# Swapping side chains on a minibinder for a class I methyltransferase

The target is a class I SAM-dependent methyltransferase from Alphaproteobacteria, possibly a single domain of the protein. Its site spans helices and neighboring loops, mixing hydrophobic side chains with polar and charged ones.

Target sequence: MSPAKPASLFDGSDEMFRREASRSRVYGEYGMGASSRWVLSNTDALVLAVDTSEEWVLSVRSAFADEPRLRAQWVDVGPVGEWGRPVSMAKRDAFPSYLSSIWDHAEQPDLVLVDGRFRVASFLTSLLRAKPGTRIIFDDYMNRPHYHVADEVLPSIEHCGRQALFVVPEWIDRPVIDRLRDRFIFVID

Starting minibinder: MKTEREKLLEEYREQLEELVAEYNKAYDKGYDDNTDPESKEFNKWLAEQLLLVIQYYEKAIEKLEQ

In silico complex, binder last:
């Protein structure tokens, strides 16, 4: 008899995420929460994480206070509302710091989860910064059509629930990706 | 019983309707002389970004309606 199915980490299925995270040595994360906790508890990966919500950063840090594998950064984008959404553009100059945060380490992610604010820009930044072979999981890709702008520069290779998996190729069209990121840098959702 | 395609199309249409409502609200605030300058700037920016997102929803719906 199979054990009862554990609660999913994401709306839809988390099977692809759990598989890929279990193979990761350096896990990059835009948007902290249940996924952060799962990776810290179920893998040996170094976790490089960023969130616009100070509360969510502090919550995960508090739960894992003595954990050297956790490197979480809060990026202050000004006052935030539900789900860490900025409610003012006064600190929009900080948005690039959010995008670069998980990449500003000596260790570079081999898996990135895109699950915070600014997801299109986060995905495109990851394409520009990652080594070939890096895996990217884009949460809510399947149910949010504007995320399909990613298909203009790199097709996904697998879908699971609401998530899509991408693998960074040897060659990408950097000028096109850079222009798309500039176009989407302030798309909050 | 609805197919998966029909369920997705219905979801996109509902989301588009909400996006258009949010766009109209942001547009009205961005061009309302009674709104403070910082809030006007934010709402103009928000309206511009919502319009971009709406275009992707419209394209996705059109594709599913074929």
């Amino acid at each position: 008899m199979s054990p009862a199915k554990p609660a999913s980490l994401f709306d839809g299925s988390d099977e692809m995420f759990r598989r890929e995270a279990s193979r990761s040595r350096v896990y990059g994360e835009y948007g902290m929460g249940a996924s952060s906790r799962w990776v810290l508890s179920n893998t040996d990966a170094l976790v490089l994480a960023v969130d616009t919500s100070e509360e969510w950063v502090l919550s995960v840090r508090s739960a894992f206070a003595d954990e050297p594998r956790l490197r979480a950064q809060w990026v202050d984008v000004g006052p935030v509302g539900e789900w860490g959404r900025p409610v003012s553009m006064a600190k929009r100059d900080a948005f690039p710091s959010y995008l670069s945060s998980i990449w500003d380490h000596a260790e570079q992610p081999d898996l990135v989860l895109v699950d915070g604010r600014f997801r299109v820009a986060s995905f495109l930044t990851s394409l520009l910064r990652a080594k070939p072979g890096t895996r990217i999981i884009f949460d809510d890709y399947m149910n949010r059509p504007h995320y399909h702008v990613a298909d203009e520069v790199l097709p996904s290779i697998e879908h699971c629930g609401r998530q899509a998996l991408f693998v960074v190729p040897e060659w990408i069209d950097r000028p096109v990706i850079d222009r798309l990121r500039d176009r989407f840098i302030f798309v909050i959702d | 019983m609805k197919t998966e395609r029909e369920k997705l199309l219905e979801e996109y249409r509902e989301q588009l309707e909400e996006l258009v409502a949010e766009y109209n609200k942001a547009y009205d605030k961005g061009y309302d002389d009674n709104t403070d300058p910082e809030s006007k700037e934010f709402n103009k920016w928000l309206a511009e970004q919502l319009l971009l997102v709406i275009q992707y929803y419209e394209k996705a719906i059109e594709k599913l309606e074929q």

Every structure and binding outcome here comes from computation, with no experiment behind it.

The binder has 66 residues, so any higher number belongs to the target. On its first helix, Y12 meets the target's M142, N143 and P145. On its second, F42 and W45 lie against M89, while Y56 rests on H146, V149 and F184. Each mutant is built from and compared with the baseline, the best design so far.

## Mutant 1: E41D and A60G

What happens when E41D and A60G trim the second helix's side chains?

Prediction: Binding is stronger, and both swaps enter the baseline. Yet D41 lacks the salt bridge E41 makes with the target's R92, and G60 only grazes P145, where alanine rests against it. The contacts do not explain the gain.

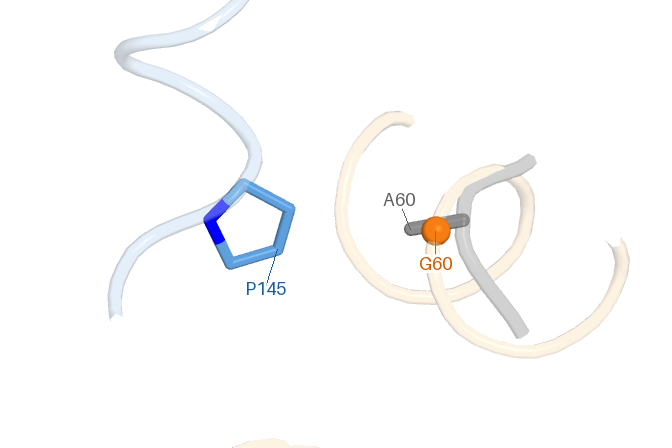
A60G beside the target's P145, with the old side chain gray, the new residue orange and the target blue. Each close-up shows one of several predicted models, with close polar atoms joined by dashes; only those that persist from model to model count as bonds in the text.

## Mutant 2: L8K and Y12K

How does the first helix take two lysines, L8K and Y12K?

Prediction: Binding is far weaker, so the baseline stands. Originally, L8 and Y12 both lean on the target's N143, and Y12 also touches P145 and hydrogen-bonds to the M142 backbone. The mutant cannot be placed reliably, so we can only infer that flexible, charged chains fit this patch poorly.

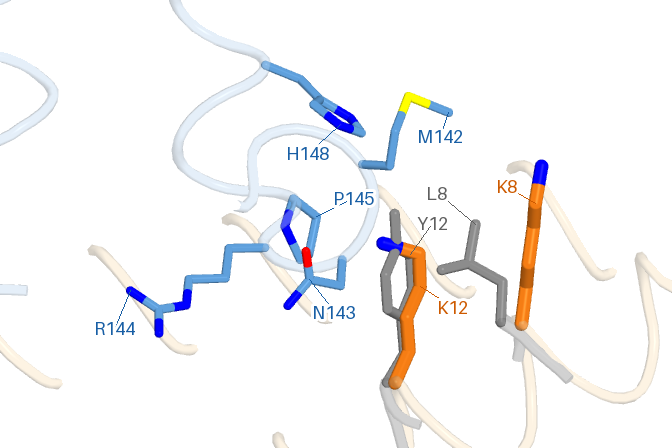
Y12K and L8K overlaid on the baseline pose, near the target's M142, N143 and P145.

## Mutant 3: L8E and Y12F

What if Y12F keeps the ring while L8E adds an acid?

Prediction: The pair diminishes binding and is dropped. F12 still lies against the target's N143 and P145 but has no hydroxyl to offer the M142 backbone. E8 gives up leucine's contact with N143 and merely brushes M142. Either loss could be responsible.

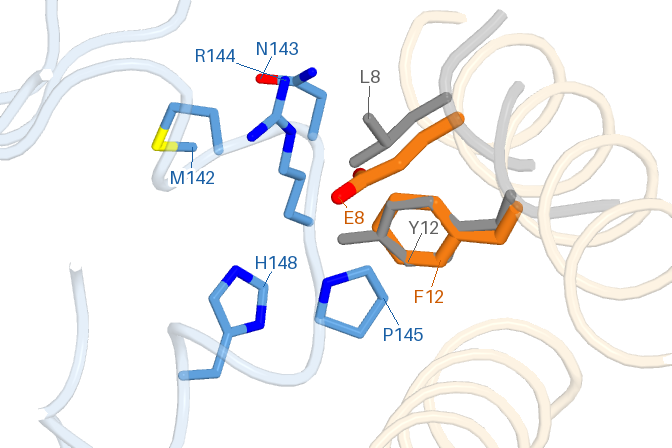
Y12F and L8E beside the target's M142, N143 and P145.

## Mutant 4: L8I, Y12R and Y56W

What do you expect from changing both helices with L8I, Y12R and Y56W?

Prediction: Much weaker binding leaves the baseline as it is. Tryptophan is bulkier than Y56 and may not reproduce its hydrogen bond to the target's E152. But two residues facing N143 change too, and with no dependable bound structure, the cause stays open.

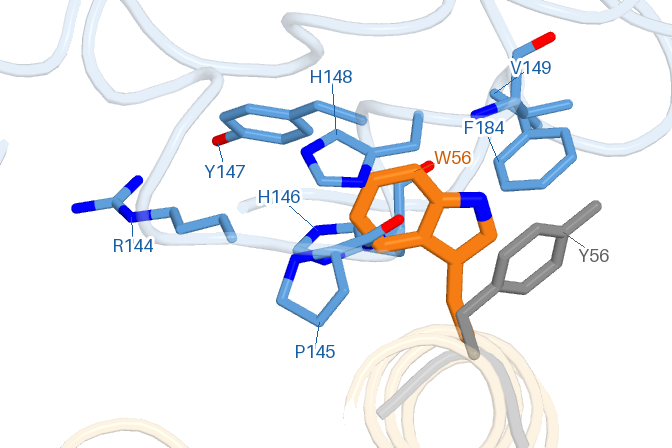
Y56W overlaid on the baseline pose, near the target's H146, V149 and F184.

## Mutant 5: L46R

What does a positive charge from L46R do?

Prediction: Binding is weaker, and the baseline keeps leucine. L46 has no lasting contact with the target, whereas R46 forms a salt bridge with D189, and the binder's Q49 gains contact with F186. These additions leave the decline unexplained.

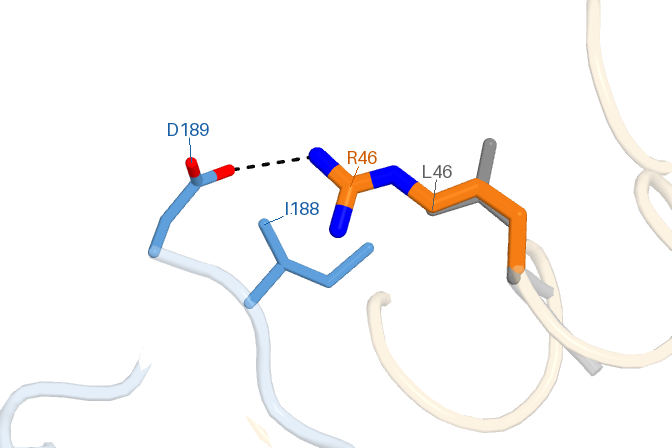
L46R beside the target's I188 and D189.

## Mutant 6: E11F, Y12R and E38F

How does the binder fare with E11F, Y12R and E38F?

Prediction: These swaps sharply diminish binding and are discarded. In the baseline, E11 hydrogen-bonds to the target's N143 and pairs with R162, while E38 hydrogen-bonds to S88. Phenylalanine side chains can make none of those bonds. That is a plausible cost, though Y12 also goes and the mutant's placement is uncertain.

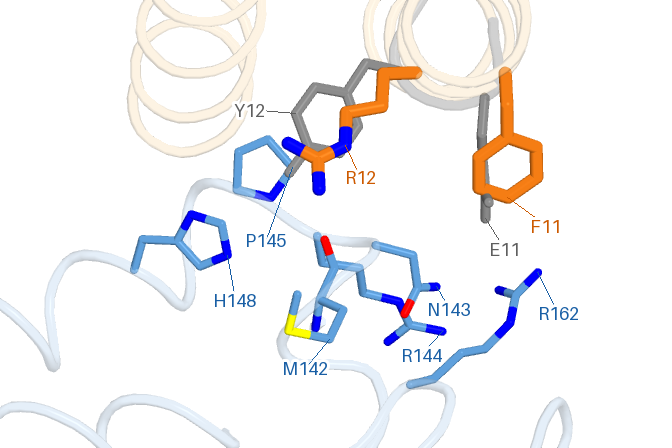
Y12R and E11F overlaid on the baseline pose, near the target's M142, N143 and R162.

## Mutant 7: Q49E and G60A

Suppose Q49E turns an amide into an acid and G60A restores alanine: which way does binding move?

Prediction: It weakens, and neither swap stays. E49 touches the target's V187 just as glutamine does, and A60 regains fuller contact with P145. A charge beside hydrophobic valine may be costly, but the two effects cannot be separated.

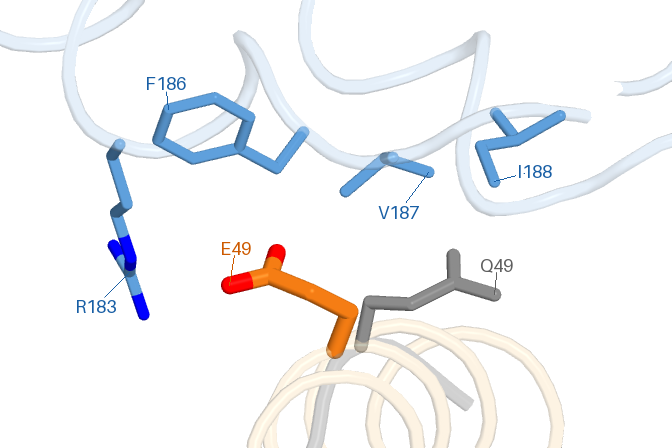
Q49E near the target's F186, V187 and I188.

## Mutant 8: K25E, T35S and W45I

What follows when W45I removes a large ring, alongside K25E and T35S?

Prediction: The trio boosts binding and becomes the baseline. I45 retains tryptophan's contacts with the target's M89 and F186 but loses I188. Meanwhile, the binder's D41 gains a salt bridge to R92, and Q49 reaches F186. Positions 25 and 35 make no sustained contact before or after. Perhaps the smaller side chain lets the helix settle, although W45I is not tested alone.

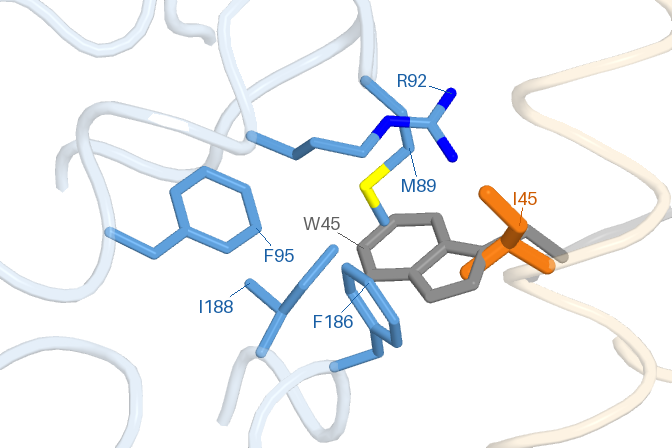
W45I among the target's M89, R92, F186 and I188.

## Mutant 9: A21I

Does the extra bulk of A21I matter?

Prediction: Binding is about the same, and the baseline keeps alanine. Neither side chain engages the target consistently, which probably accounts for the result.

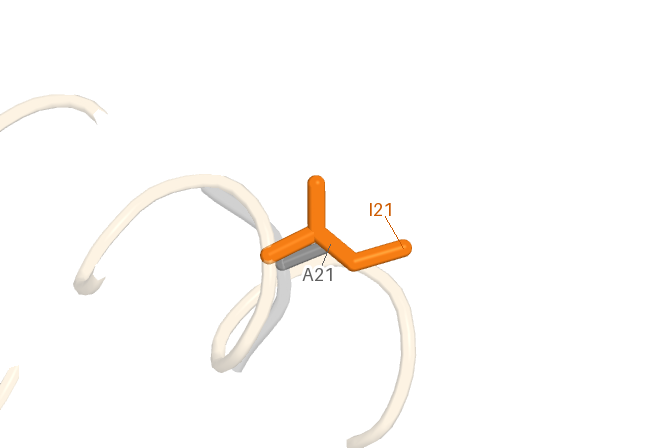
A21I, with no target residue close enough to draw.

## Mutant 10: E17P and I45W

What if I45W brings tryptophan back, accompanied by E17P?

Prediction: Binding is weaker, so I45 and E17 remain. W45 adds the target's F95 and I188 to isoleucine's contacts, and Q49 gains hydrogen bonds to the F186 and I188 backbone. However, the binder's E11 loses its hydrogen bond to N143. Position 17 stays off the interface, but proline may distort the first helix, so we cannot simply blame tryptophan.

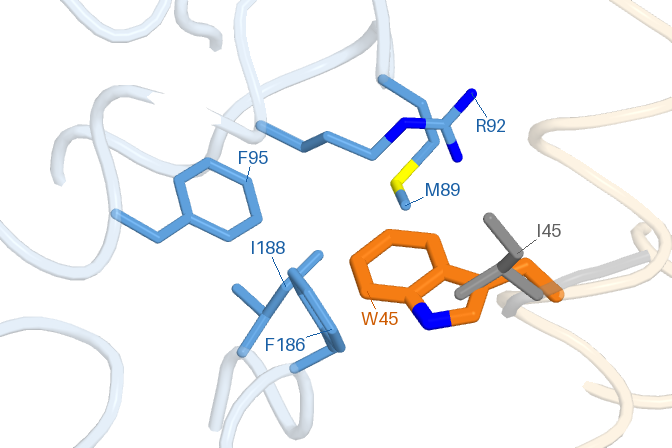
I45W among the target's M89, F95, F186 and I188.

## Mutant 11: L46R

What does L46R do on the present baseline?

Prediction: This time it boosts binding and is carried forward. Where leucine just skims the target's R85, arginine pairs with D189, and the binder's Q49 gains a hydrogen bond to the V187 backbone. Only K25E, T35S and W45I distinguish this design from mutant 5. The salt bridge forms in both, so its value seems to depend on context, plausibly the neighbor at position 45.

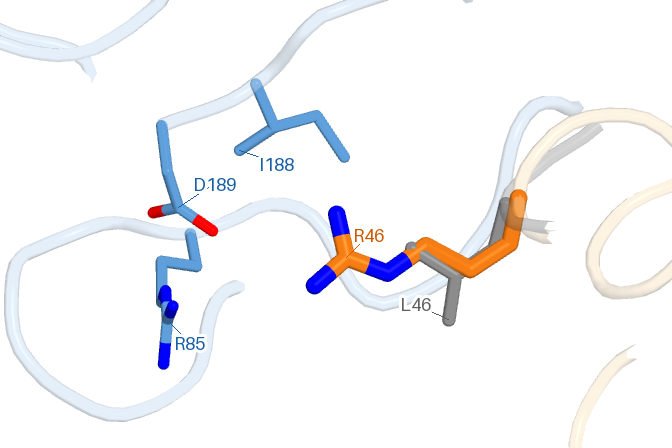
L46R near the target's R85, I188 and D189.

## Mutant 12: Y12R and Q15R

How do two arginines, Y12R and Q15R, suit the first helix?

Prediction: They diminish binding and are left behind. R12 preserves tyrosine's bond to the target's M142 backbone and its contact with P145, but lets go of N143. R15 loses glutamine's light touch on N143 and R144. The binder's L8 also parts from N143, and E11 from R162, suggesting that the backbone bond alone cannot hold this patch together.

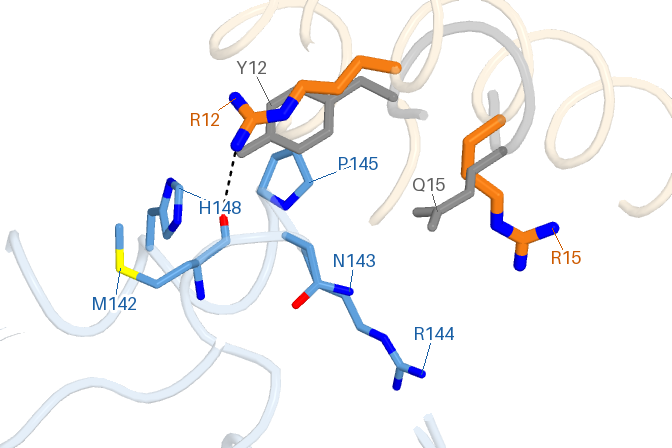
Y12R and Q15R beside the target's M142, N143, R144 and P145.

## Mutant 13: E11S, Q49L and Y57I

Where do E11S, Q49L and Y57I take the design?

Prediction: Binding is far weaker, and the baseline holds. S11 loses glutamate's links to the target's N143 and R162. L49 keeps F186 but cannot make glutamine's hydrogen bonds to the V187 and I188 backbone, while I57, like tyrosine, touches P145.

Elsewhere, the binder's L8 and Y12 slip off N143, and E38 loses its bond to S88. New links from Q15 to the N143 backbone and from K59 to E152 apparently fail to compensate.

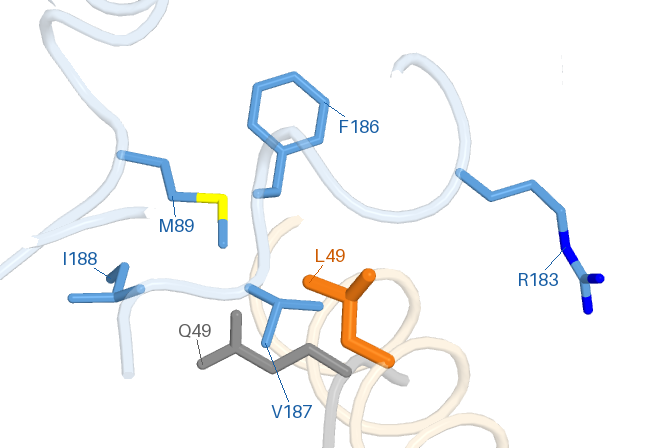
Q49L beside the target's F186, V187 and I188.

## Mutant 14: N24H and A47S

What would you guess for N24H and A47S, one on each helix?

Prediction: Binding is essentially unchanged, and neither swap is adopted. Both positions lack a stable partner on the target, with either the old or the new side chains.

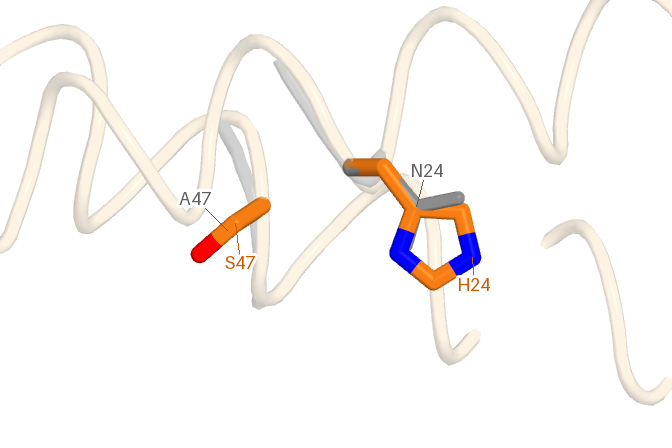
N24H and A47S, with no target residue within drawing range.

## Mutant 15: D32S and D36S

What comes of removing two loop charges with D32S and D36S?

Prediction: Binding stays roughly level, so the baseline is retained. Neither the aspartates nor the serines hold on to the target, suggesting that these charges contribute little.

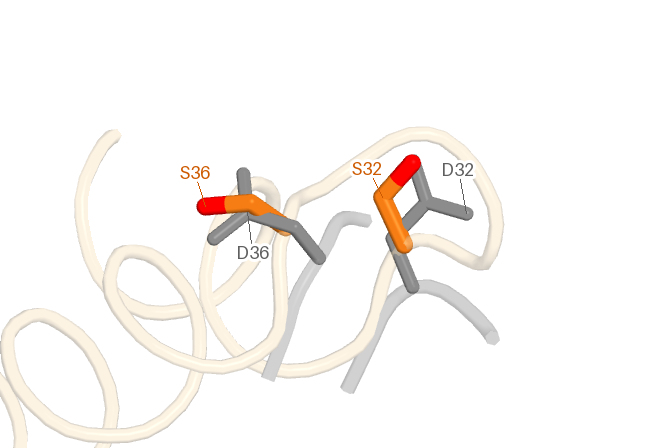
D32S and D36S, with no target residue near enough to show.

## Mutant 16: Y12H, Q55M and G60L

How does a smaller ring from Y12H combine with Q55M and G60L?

Prediction: The combination greatly diminishes binding and is set aside. H12 keeps the target's P145 but loses tyrosine's contacts with M142 and N143. The binder's L8 leaves N143, and E11 loses its salt bridge to R162. M55, like glutamine, scarcely reaches R183, while L60 meets P145 more fully than glycine. Loosening of the first helix's contacts is a likely cause, though bulk at position 60 may contribute.

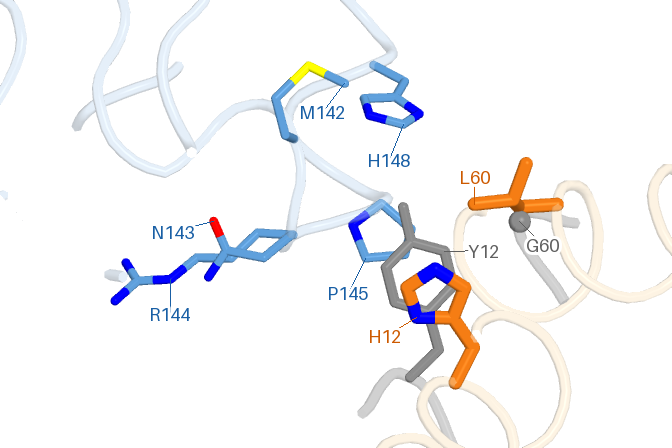
Y12H and G60L near the target's M142, N143 and P145.

## What this target wants from a binder

The best design is mutant 11, carrying K25E, T35S, E41D, W45I, L46R and A60G. Its predicted binding is far stronger than the starting design's, and its interface is modelled with confidence.

Final sequence: MKTEREKLLEEYREQLEELVAEYNEAYDKGYDDNSDPESKDFNKIRAEQLLLVIQYYEKGIEKLEQ

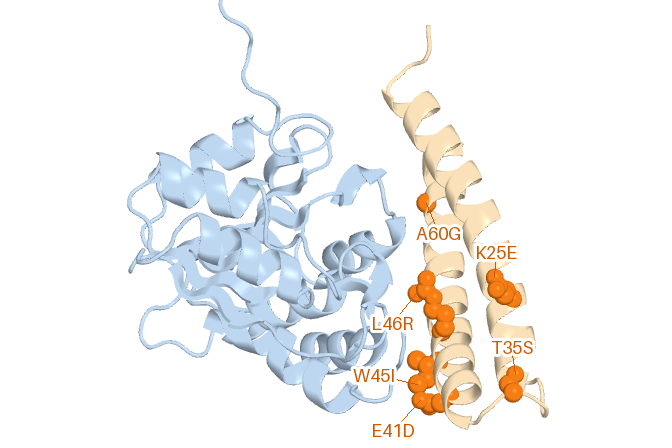
The final complex, with the target pale blue, the binder pale orange and side chains that differ from the start as orange spheres.

On the binder's first helix, the predictions favor leucine at 8 against the target's N143, glutamate at 11 for N143 and R162, and tyrosine at 12, offering a ring to P145 and a hydroxyl to the M142 backbone. Every mutant lacking Y12 has weaker predicted binding, although each carries other swaps too.

On the second helix, they favor hydrophobic F42 and I45 around the target's M89, glutamine at 49 for the V187 and I188 backbone, and, in that setting, arginine at 46 for D189. E38 and D41 supply polar partners for S88 and R92. The binder's L52, V53, Y56 and Y57 cover the surface around P145, H146 and F184, though none is tested alone.

The predictions argue against charges at 8 or 12, stripping the polar contacts at 11 and 49, and, tentatively, proline within the first helix. Swaps confined to positions away from the interface change little, and extra contacts do not guarantee stronger predicted binding.